The starting design is a 94-residue minibinder modelled against a MarR family transcriptional regulator from Andreprevotia, possibly just one domain of it.

Target: MDMKKPDFTQRFGFLVNDVARLHGRRFDQRVREIGLTRAQCRVLGTLYMRDGQSQAALAELLEQTPMAIARMTDRMEAAGWLRREPHPDDRRIKLLFLNDAAEGALREAMRIGDSVQAEALAGLSDDETSQLLALLQKARTNLAQLERPEYVPPDD

Starting design: SKIEKLLFFYIFVYPNPPNEKALELFREDLVEILRDHGVTVSVEEIVRDEEIFRRLREILIEKLKRFLKEEGFSFASPEVAESIVDDILERVRR

In silico complex, binder last:
């Protein structure tokens, strides 16, 4: 009785998910070395693009609970990344602003992302890297177009 | 610069599914970018006017290419800059 077992390591979905998980863990390890989490990087990036957001606005933008944003921004304020100031029209609302150190931290987080990419692709030639990215971009495009409003899934 | 802010948004916020609130703020920032380049338009015009949209695309690609080169990121290439800009603008125009 000779039955072949499935080899899930050759499945696109398994590989993409596993690579993404490992990449994310490596990025998280590296940004902790500069005192940040990935979630905190998202807060900094949002405020860098548009300073003076309320905690409620951040919670909506980042799809986090108000409690999670409040705790995160409390820690970030204590660490010196941001400060709170009262809203000019309603002093009960606190607006969040980046401190000077935050821009440098964001640039370092970008360099960390670049370094993690280099680690993940180590041993690939320039041609192999280019081909891998092009093929992944094609797969991304195929999936992204399925999310358009007028798309009708195939019958079956 | 506004291009730098756009890149940080793309890297840190955009890859996670941005909601409509995030896209609304993003469209407003694009209006400011055009204004800084002598083009005064509304958010509606960016979405619906092909010539304004084409002009915005040209500005973003050129500025992003310059930014990526000056910062020395390993993903800095003209093709990457165009891909980033086109992905951003595709979402903005919905």
């Amino acid at each position: 009785m000779d039955m072949k077992k499935p080899d899930f390591t050759q499945r696109f979905g398994f590989l993409v998910n596993d690579v993404a998980r490992l990449h994310g863990r490596r990025f998280d390890q590296r940004v902790r070395e500069i005192g940040l989490t990935r979630a905190q990087c998202r807060v900094l990036g949002t405020l860098y693009m548009r300073d003076g957001q309320s905690q409620a606005a951040l919670a909506e933008l980042l799809e986090q609970t108000p409690m999670a944003i409040a705790r995160m921004t409390d820690r970030m304020e204590a660490a010196g990344w941001l400060r709170r100031e009262p809203h000019p029209d309603d002093r009960r609302i606190k607006l969040l602003f980046l401190n000077d150190a935050a821009e440098g931290a964001l640039r370092e987080a970008m360099r960390i992302g670049d370094s993690v990419q280099a680690e993940a692709l180590a041993g690939l030639s320039d041609d192999e890297t280019s081909q891998l990215l092009a093929l992944l971009q094609k797969a991304r495009t195929n999936l992204a177009q399925l999310e358009r409003p007028e798309y009708v899934p195939p019958d079956d | 610069s506004k291009i730098e802010k756009l890149l940080f948004f793309y890297i840190f916020v955009y890859p996670n599914p941005p909601n409509e609130k995030a896209l609304e703020l993003f469209r407003e920032d694009l209006v400011e970018i055009l204004r800084d380049h002598g083009v005064t338009v509304s958010v509606e015009e960016i979405v619906r006017d092909e010539e304004i949209f084409r002009r915005l695309r040209e500005i973003l690609i050129e500025k992003l290419k310059r930014f990526l080169k000056e910062e020395g990121f390993s993903f800095a290439s003209p093709e990457v800059a165009e891909s980033i800009v086109d992905d951003i603008l595709e979402r903005v125009r919905r």

The binder's first helix lays F8, F9 and F12 against a largely nonpolar target surface that includes Y48, M49, L106 and M110. Its second helix meets the target's R50, E60 and L61, and salt bridges reach the target's R107, R140 and R148. All structures and changes in binding described here are computed, and none has been checked by measurement.

What does N19M do in the first trial? The swap is predicted to be neutral and is not kept. The binder's loop asparagine hydrogen-bonds to the backbone of the target's E60, while methionine finds no lasting partner. That bond seems dispensable.

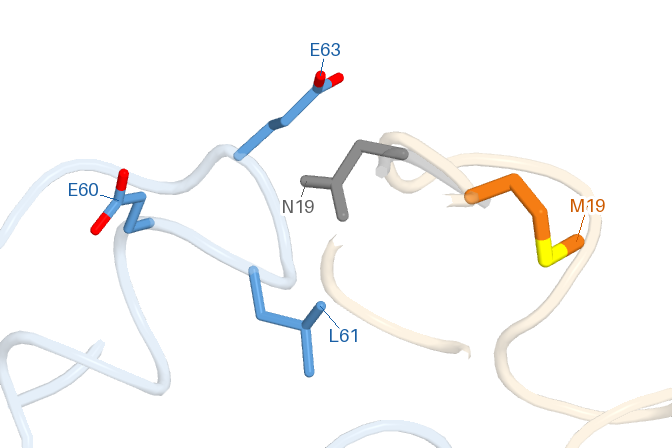
N19M near the target's E60, L61 and E63, with the old side chain gray, the new one orange and target residues blue. Only one of the repeated predictions is pictured each time, with dashes for its possible hydrogen bonds; the text counts only contacts that most of the models share.

How does F12L+L25S fare? The pair is predicted to bind worse than the start. In the first helix, F12 rests on the target's C41, L106, A109 and M110; in the second, L25 lies against the target's R50 and L61. Both swaps remove nonpolar bulk, but the variant cannot be placed reliably, and neither can be blamed alone.

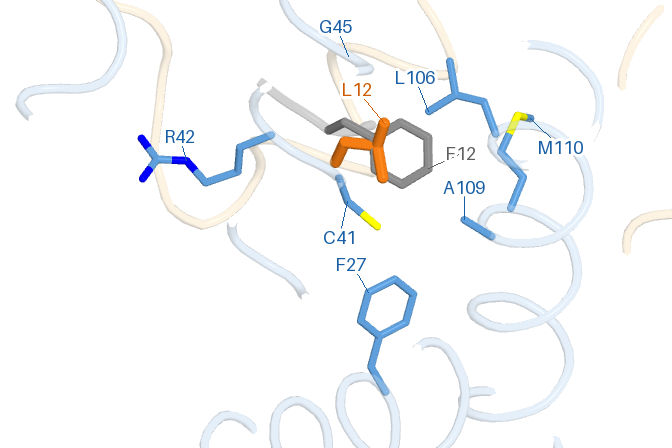
F12L among target residues including C41, L106, A109 and M110.

What follows from E71W, in the fourth helix? Computed binding is about unchanged, and the start stays. A salt bridge to the target's R107 gives way to tryptophan lying against that arginine and the target's M110, while the binder's E4 loses its polar contacts. Gains and losses may cancel.

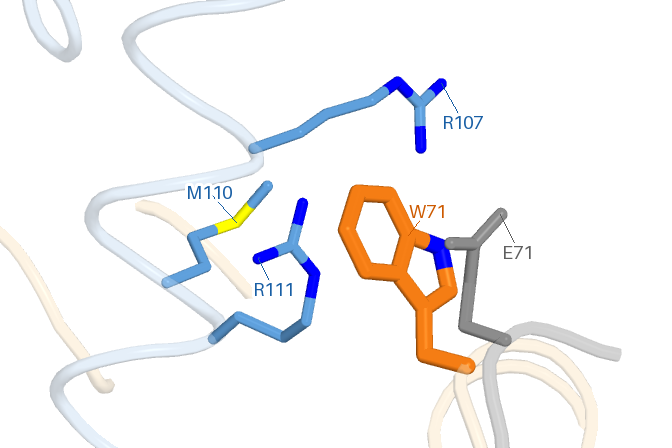
E71W beside the target's R107, M110 and R111.

What about E4D, early in the first helix? It is predicted to be neutral and is set aside. Glutamate hydrogen-bonds to the target's Y48 and pairs with its R107, but also sits near its negatively charged E103. The shorter aspartate holds none of these contacts, perhaps shedding attraction and repulsion together.

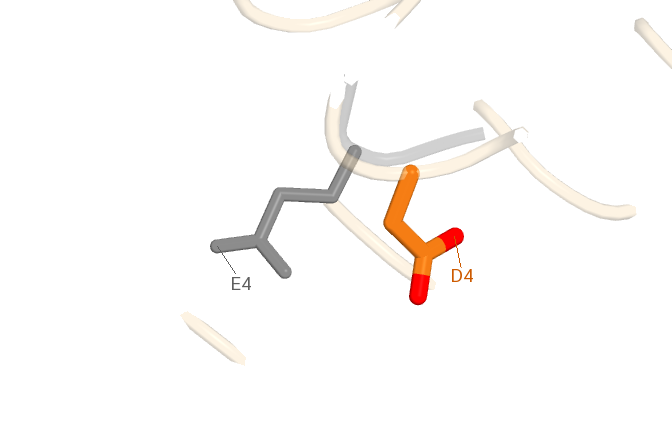
E4D, with the old binder laid onto the new pose and no target residue close enough to draw.

What happens with F8Y, one turn along? It is predicted to stabilize the complex and becomes the best design so far. Either ring sits among the target's Y48, L106, R107 and M110, and the added hydroxyl has no evident hydrogen-bond partner. The gain may come from how the helix settles, since the binder's F9 now reaches the target's T46 and L61, although contacts are lost elsewhere.

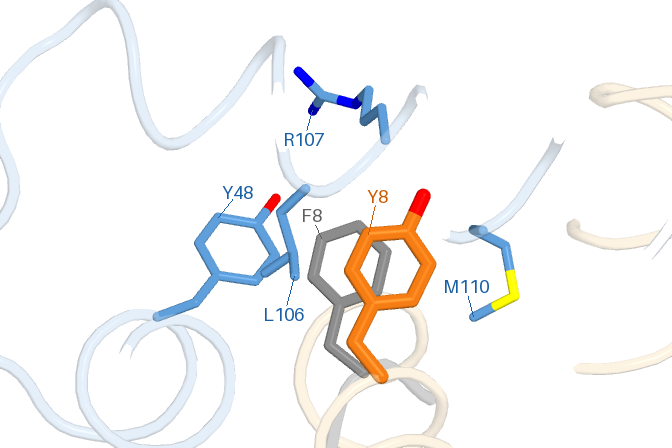
F8Y among the target's Y48, L106, R107 and M110.

How does V13F compare with the best design so far? Computed binding goes down, so valine stays. This first-helix residue fits against the target's R42 and G45 and hydrogen-bonds to R42 through its backbone. Phenylalanine only grazes that arginine, suggesting that the space is too tight for a ring.

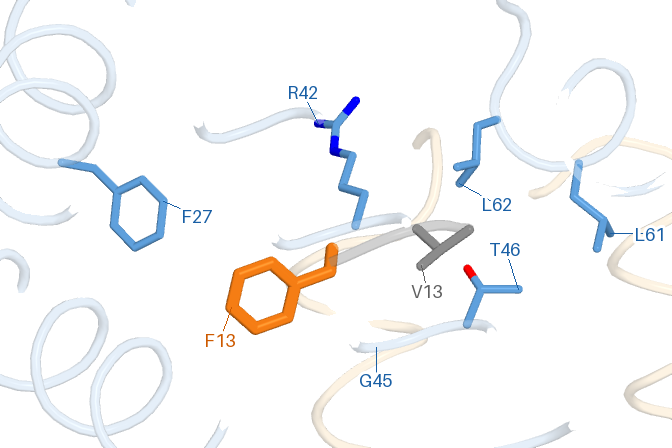
V13F near target residues including R42, G45 and T46.

What does I11M bring to the same helix? The variant is expected to be a weaker binder and is dropped. Isoleucine leans on the target's M110, whereas methionine makes no consistent contact. The pose shifts, and the binder's E4, Y8 and F9 each lose some packing, so the branched side chain may help seat the helix.

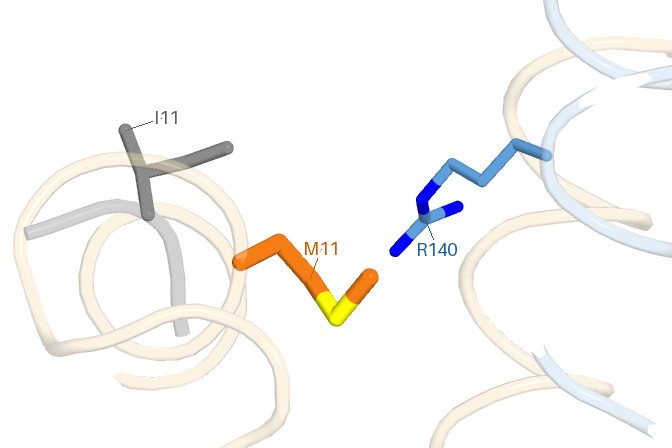
I11M, with the old binder laid onto the new pose and the target's R140 drawn.

Where does F73Y lead? Computed binding holds about level, and the swap is not taken up here. The binder's loop ring keeps its place on the target's M110 and D114 and now also touches its R111. Elsewhere, a salt bridge from the binder's E32 to the target's R50 disappears.

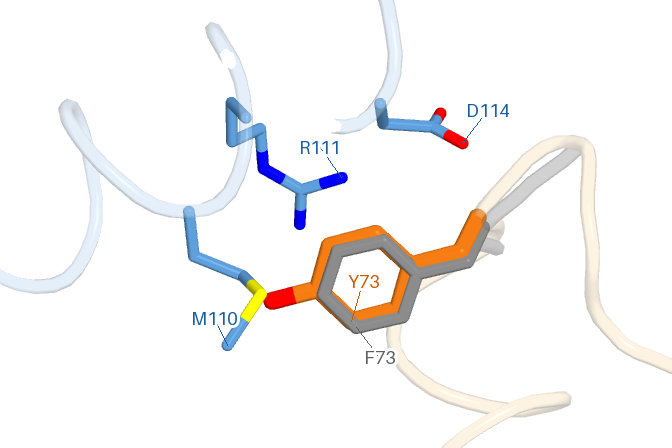
F73Y beside the target's M110, R111 and D114.

What comes of L6V, back in the first helix? It is predicted to be strongly deleterious, so leucine stays. L6 only brushes the target's M49, too little to explain the drop, and the variant has no dependable pose. Valine is smaller and less suited to helices, so it may disturb the binder's own fold.

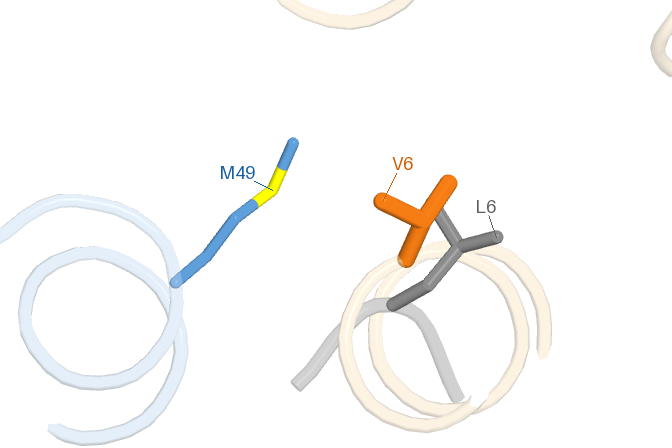
L6V near the target's M49.

How does E4R+F73Y turn out? The pair is predicted to bind better and becomes the best design so far. Arginine still lies against the target's Y48 and now forms a salt bridge with its E103, at the price of a like charge near its R107. The binder's Y73 rests on the target's M110. Since F73Y alone was predicted to be neutral, the charge reversal is the likelier source of the gain.

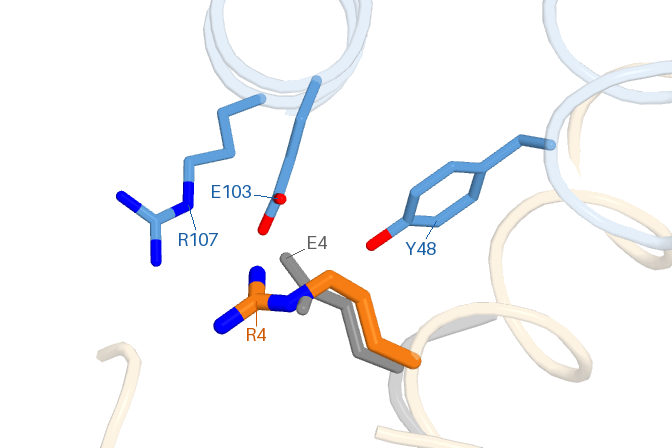
E4R beside the target's Y48, E103 and R107.

What does Y8F do in this setting? It is predicted to destabilize the complex, and tyrosine is retained. Both rings touch the target's Y48, L106, R107 and M110, so the contacts do not explain the difference. The predicted preference for tyrosine nevertheless holds in both backgrounds.

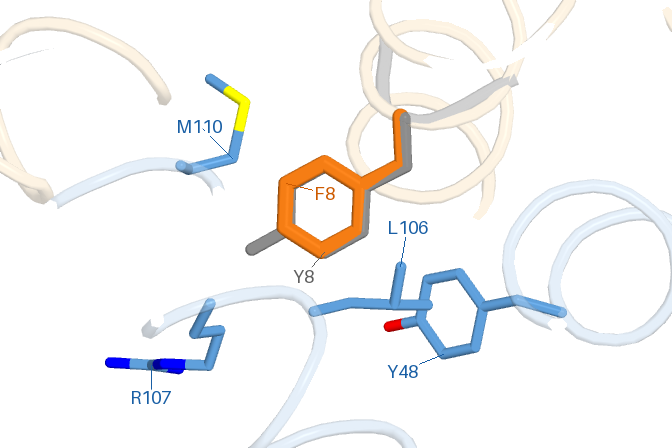
Y8F among the target's Y48, L106, R107 and M110.

What is the effect of K21A, in the second helix? Computed binding goes up, making this the best design so far. Lysine lies against the target's E60 and L61 without forming a salt bridge. Alanine keeps both contacts, and the binder's F9 regains a contact with the target's L61 that it lost with E4R+F73Y. A small, helix-friendly side chain may allow a closer fit.

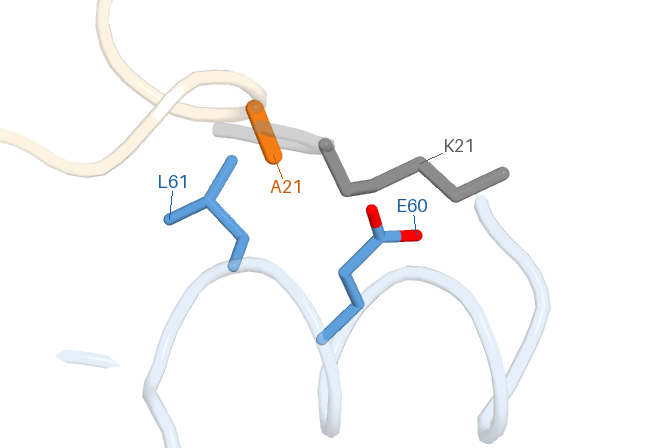
K21A beside the target's E60 and L61.

And D29M, two turns farther on? It is predicted to be beneficial and is carried forward. The aspartate, paired with the target's R50 at the start, by now just lies against the target's M49. Methionine keeps that contact, and its nonpolar chain probably suits such a neighbor better than a carboxylate does.

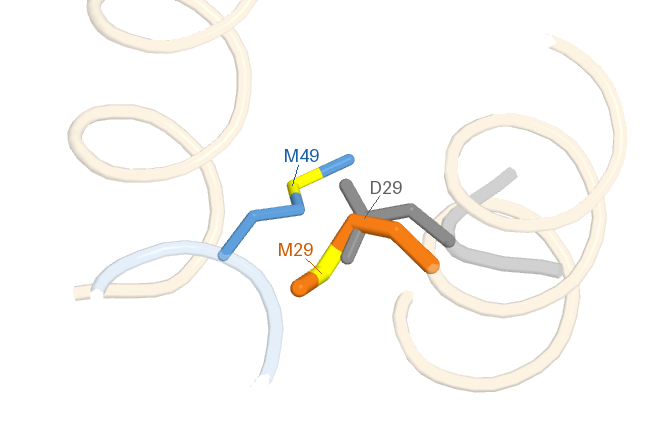
D29M beside the target's M49.

How does F12W do? It is predicted to bind worse than the best design so far and is discarded. Tryptophan keeps phenylalanine's contacts with the target's F27, L106, A109 and M110, adding its C41 and a backbone hydrogen bond to its R42. However, the binder's V13 loses its packing on the target's R42 and G45. The larger ring may push its neighbor out of place.

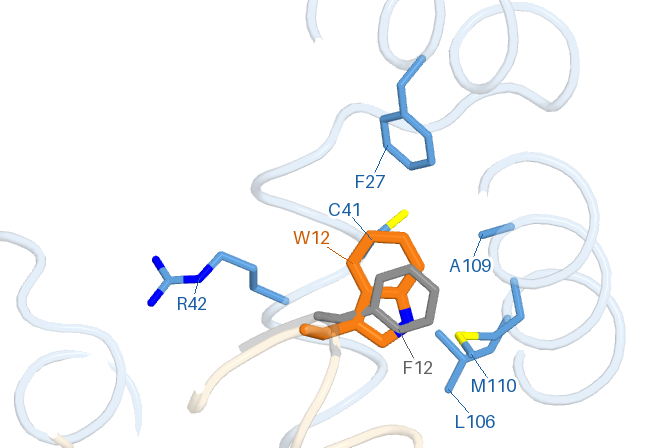
F12W among the target's F27, C41, R42, L106, A109 and M110.

What changes with I59V+E70R, both in the fourth helix? The pair is predicted to be neutral and is left out. Neither position has a stable contact with the target before or after. The binder's E71 loses a backbone hydrogen bond to the target's R111, at no apparent cost.

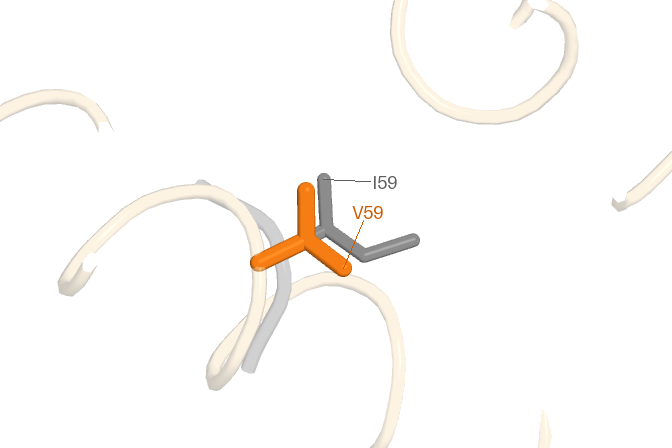
I59V, with no target residue close enough to draw.

What of V43P, in the third helix? Computed binding stays much the same, and valine remains. Neither side chain engages the target. Proline often disrupts helices, but it appears to be tolerated at this site.

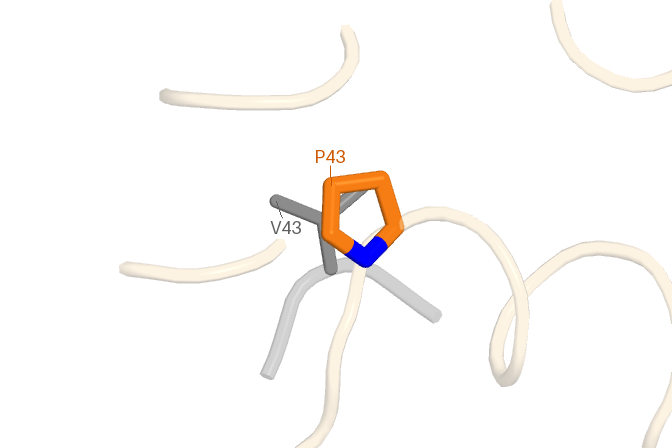
V43P, with no target residue close enough to draw.

What results from Y8L+E71D? The variant is expected to be a far weaker binder and is not kept. Leucine still touches the target's Y48, L106 and M110 but no longer its R107. Aspartate loses the salt bridge and backbone hydrogen bond that the binder's E71 makes with the target's R111. Both shorter side chains give up an arginine contact, and this trial cannot divide the cost between them.

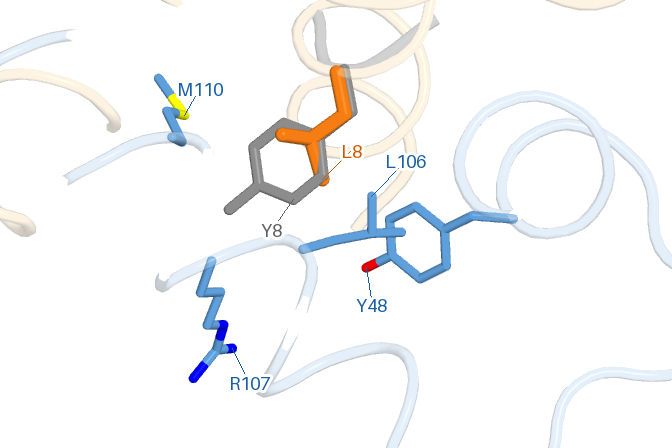
Y8L among the target's Y48, L106, R107 and M110.

The best design overall carries E4R+F8Y+K21A+D29M+F73Y. It has a confidently modelled interface and is predicted to bind far better than the start.

Final design: SKIRKLLYFYIFVYPNPPNEAALELFREMLVEILRDHGVTVSVEEIVRDEEIFRRLREILIEKLKRFLKEEGYSFASPEVAESIVDDILERVRR

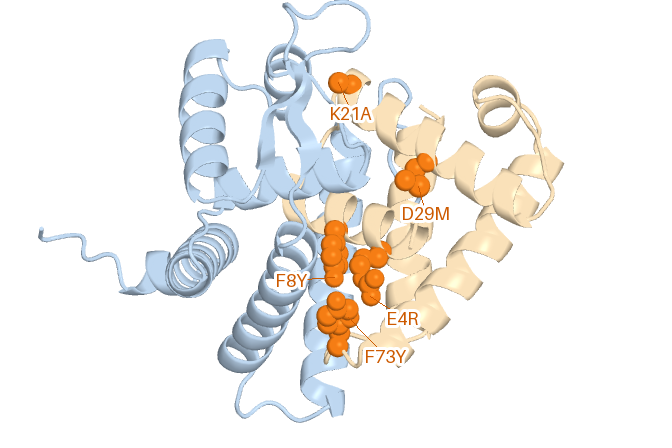
The final complex, with the target pale blue, the binder pale orange and side chains that differ from the start as orange spheres.

The predictions favor a binder whose first helix covers the target's nonpolar surface with well-sized side chains. That means tyrosine at binder position 8, phenylalanine at 9 and 12, isoleucine at 11 and compact valine at 13, with leucine kept at 6. At binder position 4 they favor arginine, paired with the target's E103.

In the second helix, they favor small alanine at 21 against the target's E60 and L61, and nonpolar methionine at 29 against its M49, where the binder's L25 and F26 also rest. Either phenylalanine or tyrosine serves at 73, on the target's M110. Salt bridges to the target's R50, R111, R140 and R148 complete the modelled interface, though their individual worth is not established.

The predictions argue against larger rings at binder positions 12 and 13, methionine at 11, valine at 6, and shrinking 12 with 25 or 8 with 71.